# Design review: a nanobody against a Klebsiella pneumoniae LysR regulator

The target is a LysR family transcriptional regulator from Klebsiella pneumoniae, and the sequence used here may be a single domain of it.

Target sequence: MQMNLFENIKIFIEIVDAGSFAQAAENLQIHRPAVTKALQQLEQESGVRLLQRTTRRLYLTPEGEEFLSSQQTVALPGRRTAGVVRAGPADPRSAAR

The site combines a helical surface with a loop. The target's helices carry the hydrophobic residues L5, F6, I9, I13, V16, F67 and L68, along with acidic ones such as D17 and E66. The loop includes a polar stretch from S69 to T73.

Starting nanobody: QVQLQESGGGLVQPGGSLRLSCAASGRIFGILLMSWFRQAPGKEREFVAVAIARGSHTFYADSVQGRFTVSRDDAKNTVYLQMNSLKPEDTAVYYCAIVSYVFGHGYTEYWGQGTQVTVSS

Here is the predicted structure of the unmutated complex.
């Protein structure tokens, strides 16, 4: 758990930046199941759902947005959000893939 | 360029306490994690503790749970590690690490130079 926590957070960030689990796995050069496991472990440890998937898109939950939020210095949203959008209230319908 | 400076290390007897500090200089946008790692002679660097953004979540390695407390002062870009009930097994160089994340720009790791902690009678 301890060593995995730091790595799981890095993997979560890559899922968000890449917009998909598959692309994150490719970028990190790890297998897709490891990406899914990392997110599941992080959500278990945090007690909240961080991402939500629909049939068309991957969404940050409000808790996921809060988790990634930095202090007043987070002011530079980028262009890497095509596959991941801001979600409404959390819905634990995401599936491990 | 961002630089991390650890301080507070030293020699202490078993059962003693130390408080480490790590201050970031320079401009860091989007600080997400402020954390501590350690490396004992001949061993790989291992995770010790982390304070996640806004300080609402802290996590500890099992070996230090209940003895160490991580905290952060975001106004000063500083992370602290209060180490109590120190054991000889805690002897290591302690490194500060900061992860920043800016949505759309990715994430960056910053590492300090380390401060020596020695626990011996």
């Amino acid at each position: 758990m301890q060593m995995n926590l730091f790595e799981n957070i890095k993997i979560f960030i890559e899922i968000v930046d890449a917009g998909s689990f598959a692309q994150a796995a490719e970028n990190l050069q790890i297998h897709r199941p490891a990406v899914t496991k990392a997110l599941q472990q992080l959500e278990q440890e945090s007690g909240v759902r961080l991402l939500q998937r629909t049939t068309r898109r991957l969404y940050l939950t409000p808790e996921g947005e809060e988790f990634l939020s930095s202090q007043q210095t987070v002011a530079l949203p980028g262009r890497r959000t095509a596959g991941v959008v801001r979600a409404g209230p959390a819905d634990p319908r995401s599936a491990a893939r | 360029q961002v630089q991390l400076q650890e301080s507070g290390g030293g020699l202490v007897q078993p059962g003693g306490s130390l408080r480490l500090s790590c201050a970031a200089s320079g401009r860091i946008f989007g600080i997400l994690l402020m954390s501590w790692f350690r490396q004992a002679p001949g061993k790989e660097r291992e995770f010790v503790a982390v304070a996640i953004a806004r300080g609402s979540h802290t996590f500890y390695a099992d070996s230090v749970q209940g003895r160490f407390t991580v905290s952060r002062d975001d106004a000063k870009n500083t992370v602290y590690l209060q180490m109590n009930s120190l054991k000889p097994e805690d002897t290591a160089v302690y490194y500060c690490a900061i992860v920043s994340y800016v949505f759309g720009h990715g994430y960056t790791e910053y590492w300090g130079q380390g401060t020596q902690v020695t626990v011996s009678s």

Residues are numbered sequentially along each chain, with no antibody numbering scheme. All structures and outcomes here come from computational prediction, and none is measured. Each mutant is built on and compared with the baseline, the best design up to that point. The first baseline is the starting nanobody, which cannot be placed on the target with confidence.

1. V50W replaces a small CDR2 valine, which has no reliable contacts to describe, with tryptophan. The calculation is about indifferent, and the edit is dropped. The mutant's placement is also uncertain, so contacts cannot explain the result.

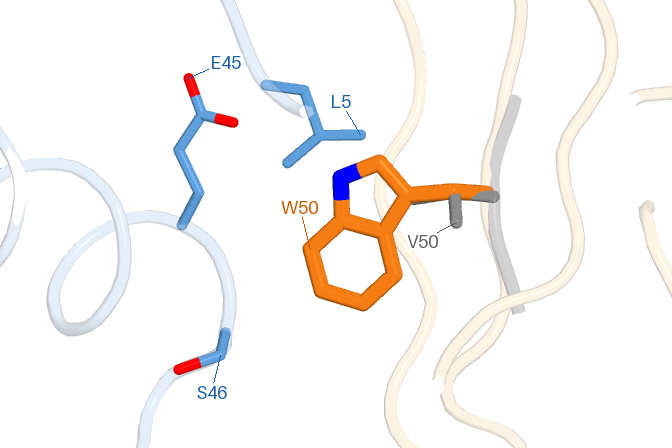
V50W near target L5, E45 and S46, with the old binder laid onto the new pose, the old side chain gray, the new one orange and target residues blue. Throughout, dashed lines are the polar contacts of just the one model drawn; only those that persist from model to model count as bonds in the text.

2. A53G removes the methyl group from a CDR2 alanine whose partners are likewise unknown. The mutant is disfavored by the calculation, and alanine stays. No dependable pose emerges, so the idea that glycine loosens the loop is only a guess.

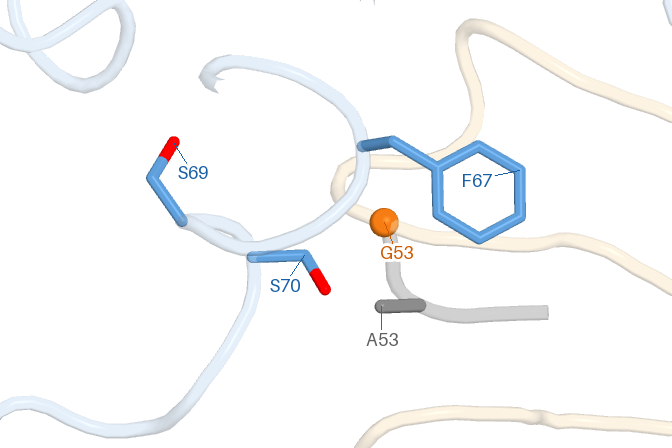
A53G with target F67, S69 and S70.

3. G30Y puts an aromatic ring on a CDR1 glycine that has no established contact. The outcome is essentially unchanged, and glycine is retained. With neither design securely docked, this says little about the room available at the position.

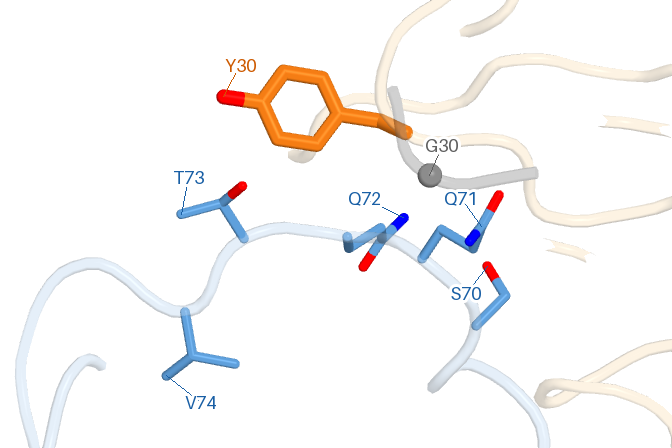
G30Y beside the target stretch from S70 to V74.

4. R54L exchanges a CDR2 arginine, also without defined partners, for leucine. The calculation disfavors it, and the baseline stands. The pose remains unresolved. Losing a long, positively charged side chain may matter, but there are no trustworthy contacts to show how.

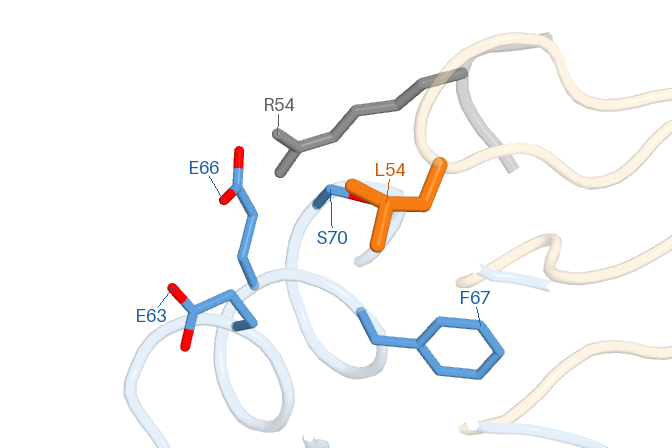
R54L near target E63, E66, F67 and S70, with the old binder laid onto the new pose.

5. A53S adds a hydroxyl to the CDR2 alanine, which still has no assignable contacts. This mutant is strongly favored by the calculation and becomes the baseline. The nanobody now takes a confident pose, with S53 lying against target E66 and F67 and hydrogen bonding to the backbone of both. Neither alanine nor glycine can make side-chain hydrogen bonds, so the hydroxyl probably helps fix CDR2 at the end of this target helix.

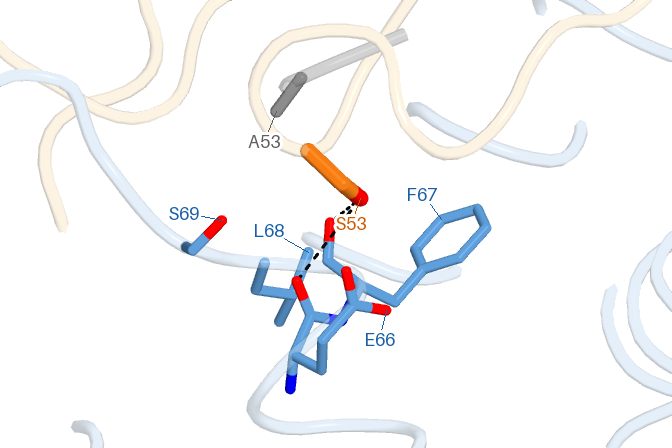
A53S with target E66, F67, L68 and S69.

6. F29Y adds a hydroxyl to the CDR1 phenylalanine that rests on target Q72. It is strongly disfavored and is not kept. Y29 meets target R80 in a shifted pose. Binder L32 gains target I13 and L68, and binder F47 gains L5, but binder I31, V50 and F59 lose their respective contacts with target L68, F6 and I9. The more polar ring may prefer a different setting, at the expense of packing elsewhere.

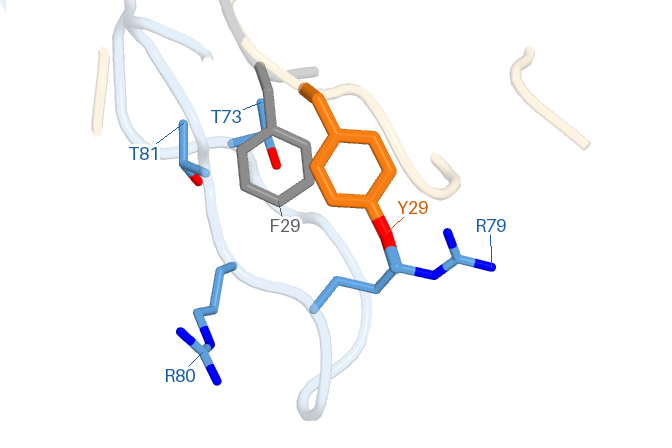
F29Y near target T73, R79, R80 and T81, with the old binder laid onto the new pose.

7. Y101S shortens a CDR3 tyrosine that lies against target I13 and D17 and hydrogen bonds to E14 and D17. The calculation disfavors this by a wide margin, so tyrosine remains. The mutant has no reliable placement. Serine keeps a hydroxyl, but presumably lacks both the reach to meet the acidic residues and the surface to cover I13.

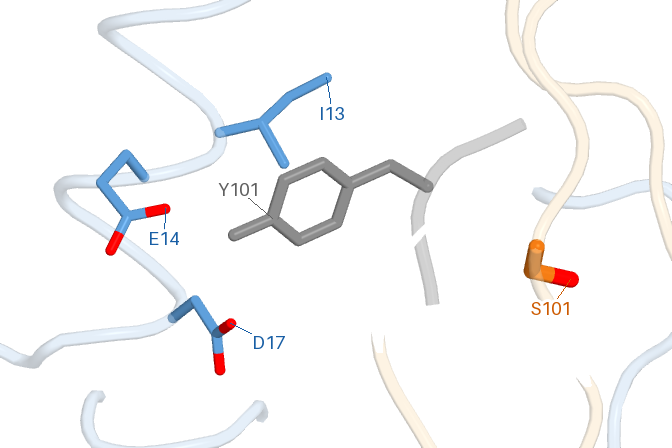
Y101S laid onto the earlier pose, with target I13, E14 and D17.

8. G30R gives a long, charged side chain to the CDR1 glycine, whose backbone now hydrogen bonds to that of target Q71. The edit is heavily disfavored and is discarded. That bond disappears, and R30 only grazes target S70 and T73. As the pose moves, binder L32 picks up target I13 and L68, and binder S53 bonds to the backbone of target S69. Binder I31, V50 and S53 lose their packing against target L68, F6 and F67, respectively. Glycine probably allows a close approach that arginine disrupts.

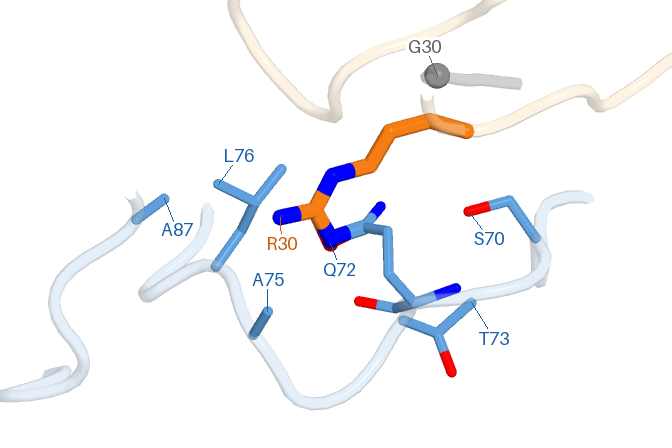
G30R among target S70, Q72, T73, A75, L76 and A87.

9. I28L moves the branch point of a CDR1 side chain that only brushes target Q71. The calculation strongly disfavors the swap, and isoleucine stays. The nanobody can no longer be docked with confidence. So slight a contact does not explain the loss, though isoleucine's branching next to the backbone may help shape CDR1.

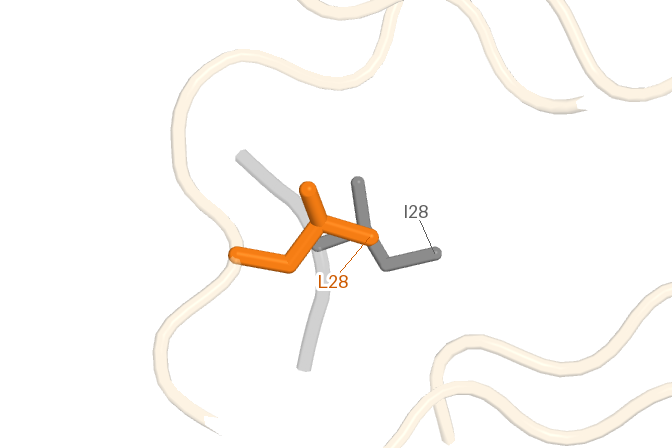
I28L, with no target residue close enough to be drawn.

10. F103M replaces the CDR3 ring that covers target V16 and D17 with a flexible chain. This mutant is disfavored, leaving the baseline as it is. M103 keeps V16 but loses D17, the pose shifts, and binder Y101 loses its hydrogen bond to target E14. Methionine seems to supply only part of the packing that a flat ring provides.

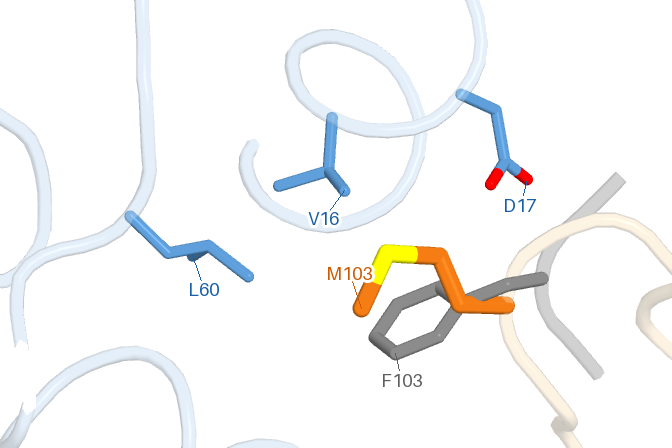
F103M near target V16, D17 and L60, with the old binder laid onto the new pose.

11. I31S puts a small polar residue in place of the CDR1 isoleucine that contacts target L68. It is strongly disfavored by the calculation and set aside. No secure pose survives. The likely cause is the loss of hydrophobic contact with L68, which a hydroxyl cannot replace.

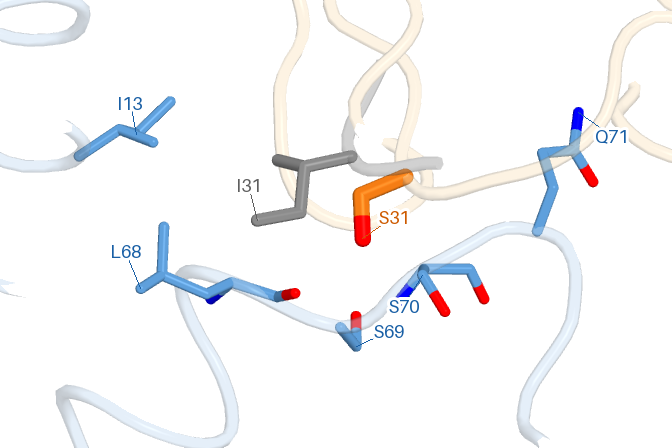
I31S laid onto the earlier pose, with target I13 and L68 through Q71.

12. L33R introduces a charge at the CDR1 leucine that sits against target F6 and I9. The calculation heavily disfavors it, and leucine is kept. The binder's position becomes uncertain. Burying arginine against these two nonpolar side chains would probably cost it its water without supplying a polar partner.

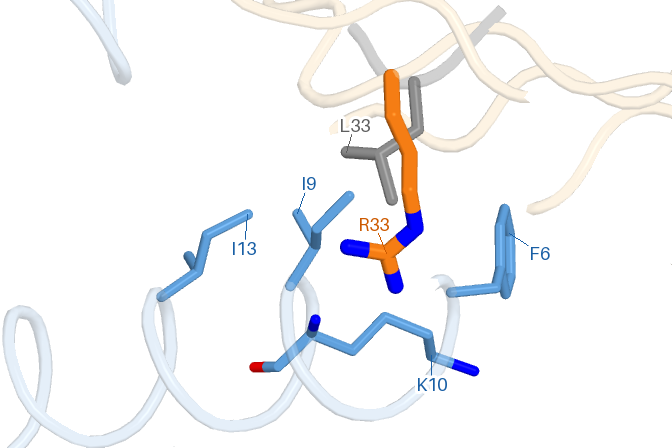
L33R laid onto the earlier pose, with target F6, I9, K10 and I13.

13. G30Y is now made on the A53S baseline, where the glycine pairs with the backbone of target Q71. Here it is strongly disfavored and is not carried forward. Y30 keeps the backbone bond and adds contact with target Q72, but the pose shifts. Binder L32 gains target I13 and L68, while binder I31, V50 and S53 lose the same packing as with G30R. Two different large side chains causing a similar rearrangement suggests that bulk is the problem. The neutral result in mutant 3 may simply reflect having no settled interface to disturb.

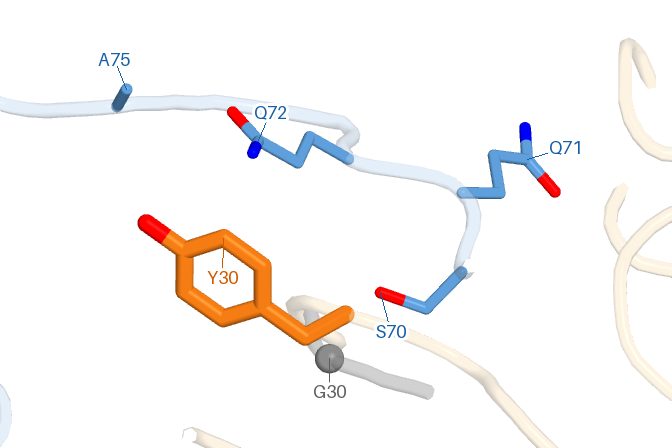
G30Y near target S70, Q71, Q72 and A75, with the old binder laid onto the new pose.

14. L32P places proline at a CDR1 leucine that leans on target Q71. The calculation has no clear preference, so the baseline keeps leucine. P32 makes only glancing contact with target Q72, and binder Y101 gains packing against target E14. Either the leucine contributes little or the new contact offsets its loss.

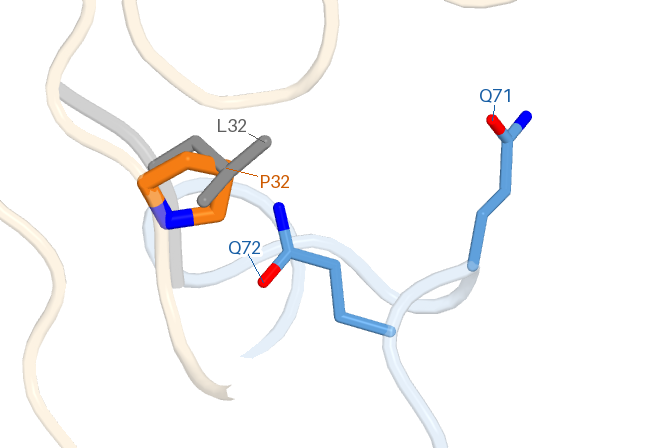
L32P with target Q71 and Q72.

15. L33W swaps the leucine against target F6 and I9 for a larger, aromatic residue. The mutant is disfavored by a large margin and is dropped. It has no dependable pose, plausibly because the indole does not fit. Together with L33R, this suggests that the position is sensitive to size as well as polarity.

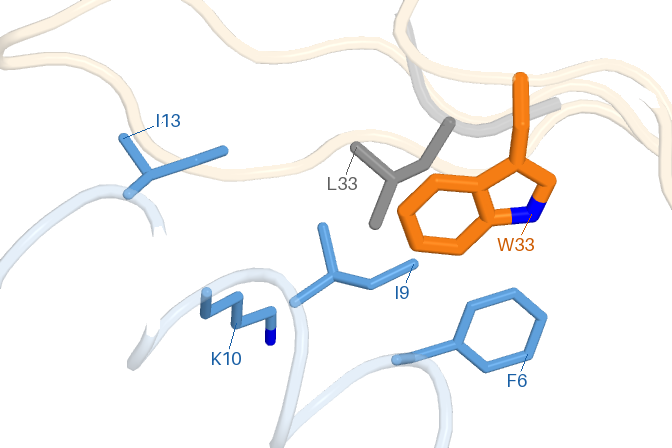
L33W with target F6, I9, K10 and I13.

16. F103Y adds a hydroxyl to the CDR3 ring lying on target V16 and D17. The calculation strongly disfavors the addition, and phenylalanine remains. Y103 keeps V16 and trades D17 for target A82. Elsewhere, binder S35 leaves target F6, and hydrogen bonds are lost from binder S53 to the target F67 backbone and from binder S56 to target E66. Both replacements for F103 give up D17, but accommodating the hydroxyl may also strain the CDR2 contacts, which could account for the larger penalty.

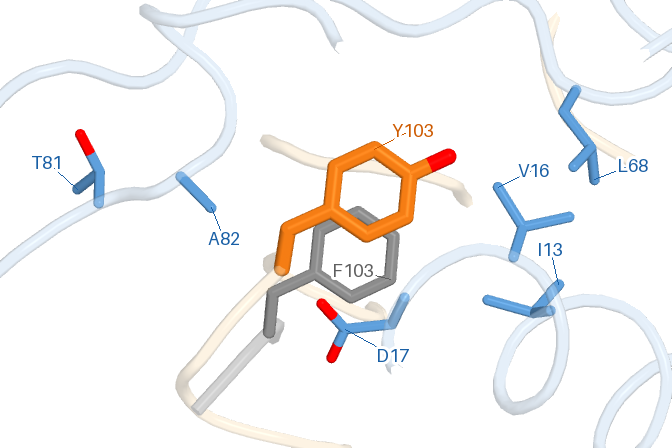
F103Y among target I13, V16, D17, L68, T81 and A82.

17. H57F substitutes a nonpolar ring for the CDR2 histidine that hydrogen bonds to target E66 and touches F67. The edit is favored by the calculation, making A53S/H57F the baseline. F57 gives up the hydrogen bond and nestles against target S46, E66 and F67. In the adjusted pose, the backbones of binder G26 and I28 hydrogen bond to target T73, and binder R27 meets target A75. Binder S53 loses its bond to target F67, and binder Y101 loses its bond to target E14 and its packing on D17. Broader ring packing and the new CDR1 contacts probably outweigh these losses, though their shares cannot be separated.

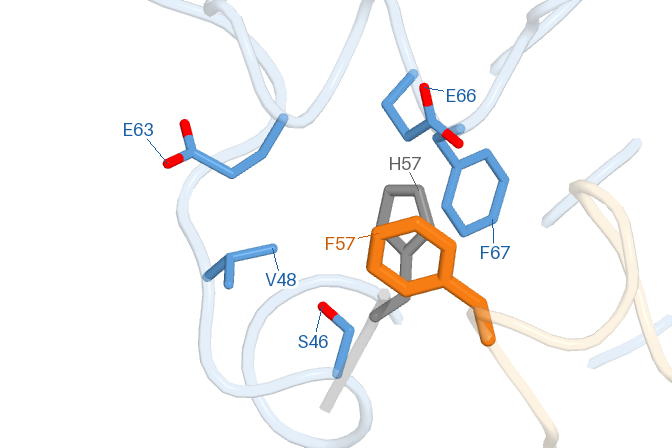
H57F with target S46, V48, E63, E66 and F67.

18. R54D reverses the charge of the CDR2 arginine, which now lies along target Q71 and hydrogen bonds to it through its own backbone. The calculation disfavors the reversal, and arginine stays. D54 loses those contacts and sits near the like-charged target E66. The pose shifts, bringing binder I31 onto target I13 and restoring binder Y101's bond to target E14 and packing on D17. Meanwhile binder R27, F29 and V50 part from target A75, S70 and I9, respectively. Repulsion is a plausible cause, and the earlier penalty for neutral leucine suggests that arginine itself also contributes.

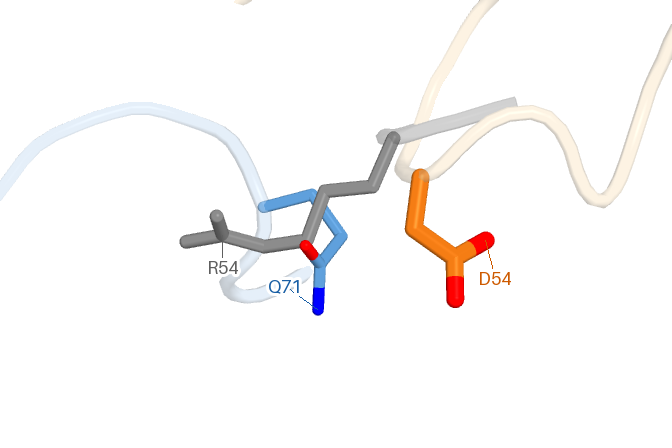
R54D near target Q71, with the old binder laid onto the new pose.

The best design overall is A53S/H57F. The calculation strongly favors it over the starting nanobody, and its interface is predicted with confidence.

Final nanobody: QVQLQESGGGLVQPGGSLRLSCAASGRIFGILLMSWFRQAPGKEREFVAVAISRGSFTFYADSVQGRFTVSRDDAKNTVYLQMNSLKPEDTAVYYCAIVSYVFGHGYTEYWGQGTQVTVSS

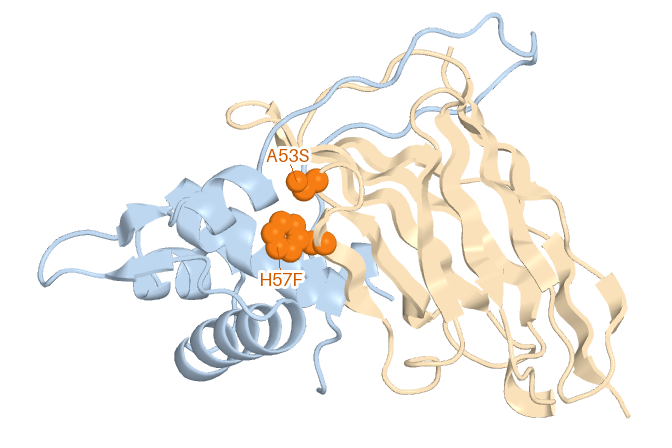
The final complex, with the target pale blue, the binder pale orange and the side chains that differ from the start as orange spheres.

The predictions favor a binder that covers the target's hydrophobic helical surface while pairing with the backbone of its loop. Target F6 is surrounded by binder L33, S35, F37, F47, V50 and V99, and binder F59 spans target L5, I9, L42, E45, S46 and F67, although most of these binder positions are untested. The edits support medium-sized aliphatic side chains at binder positions 31 and 33. In CDR2, the preference is for a small hydroxyl at 53 to bond with the target backbone, phenylalanine at 57 against target F67, and arginine at 54. In CDR3, it is for tyrosine at 101 and phenylalanine at 103, over target I13, V16 and D17.

Along the target loop, the predictions favor keeping binder I28, F29 and G30, while position 32 tolerates proline. They argue against bulk at 30, a small polar residue at 31 or 101, charge or a large ring at 33, and an acid at 54 near target E66. Conservative swaps also need care, since an extra hydroxyl at 29 or 103, or a moved methyl at 28, is enough to make the predicted interface much worse.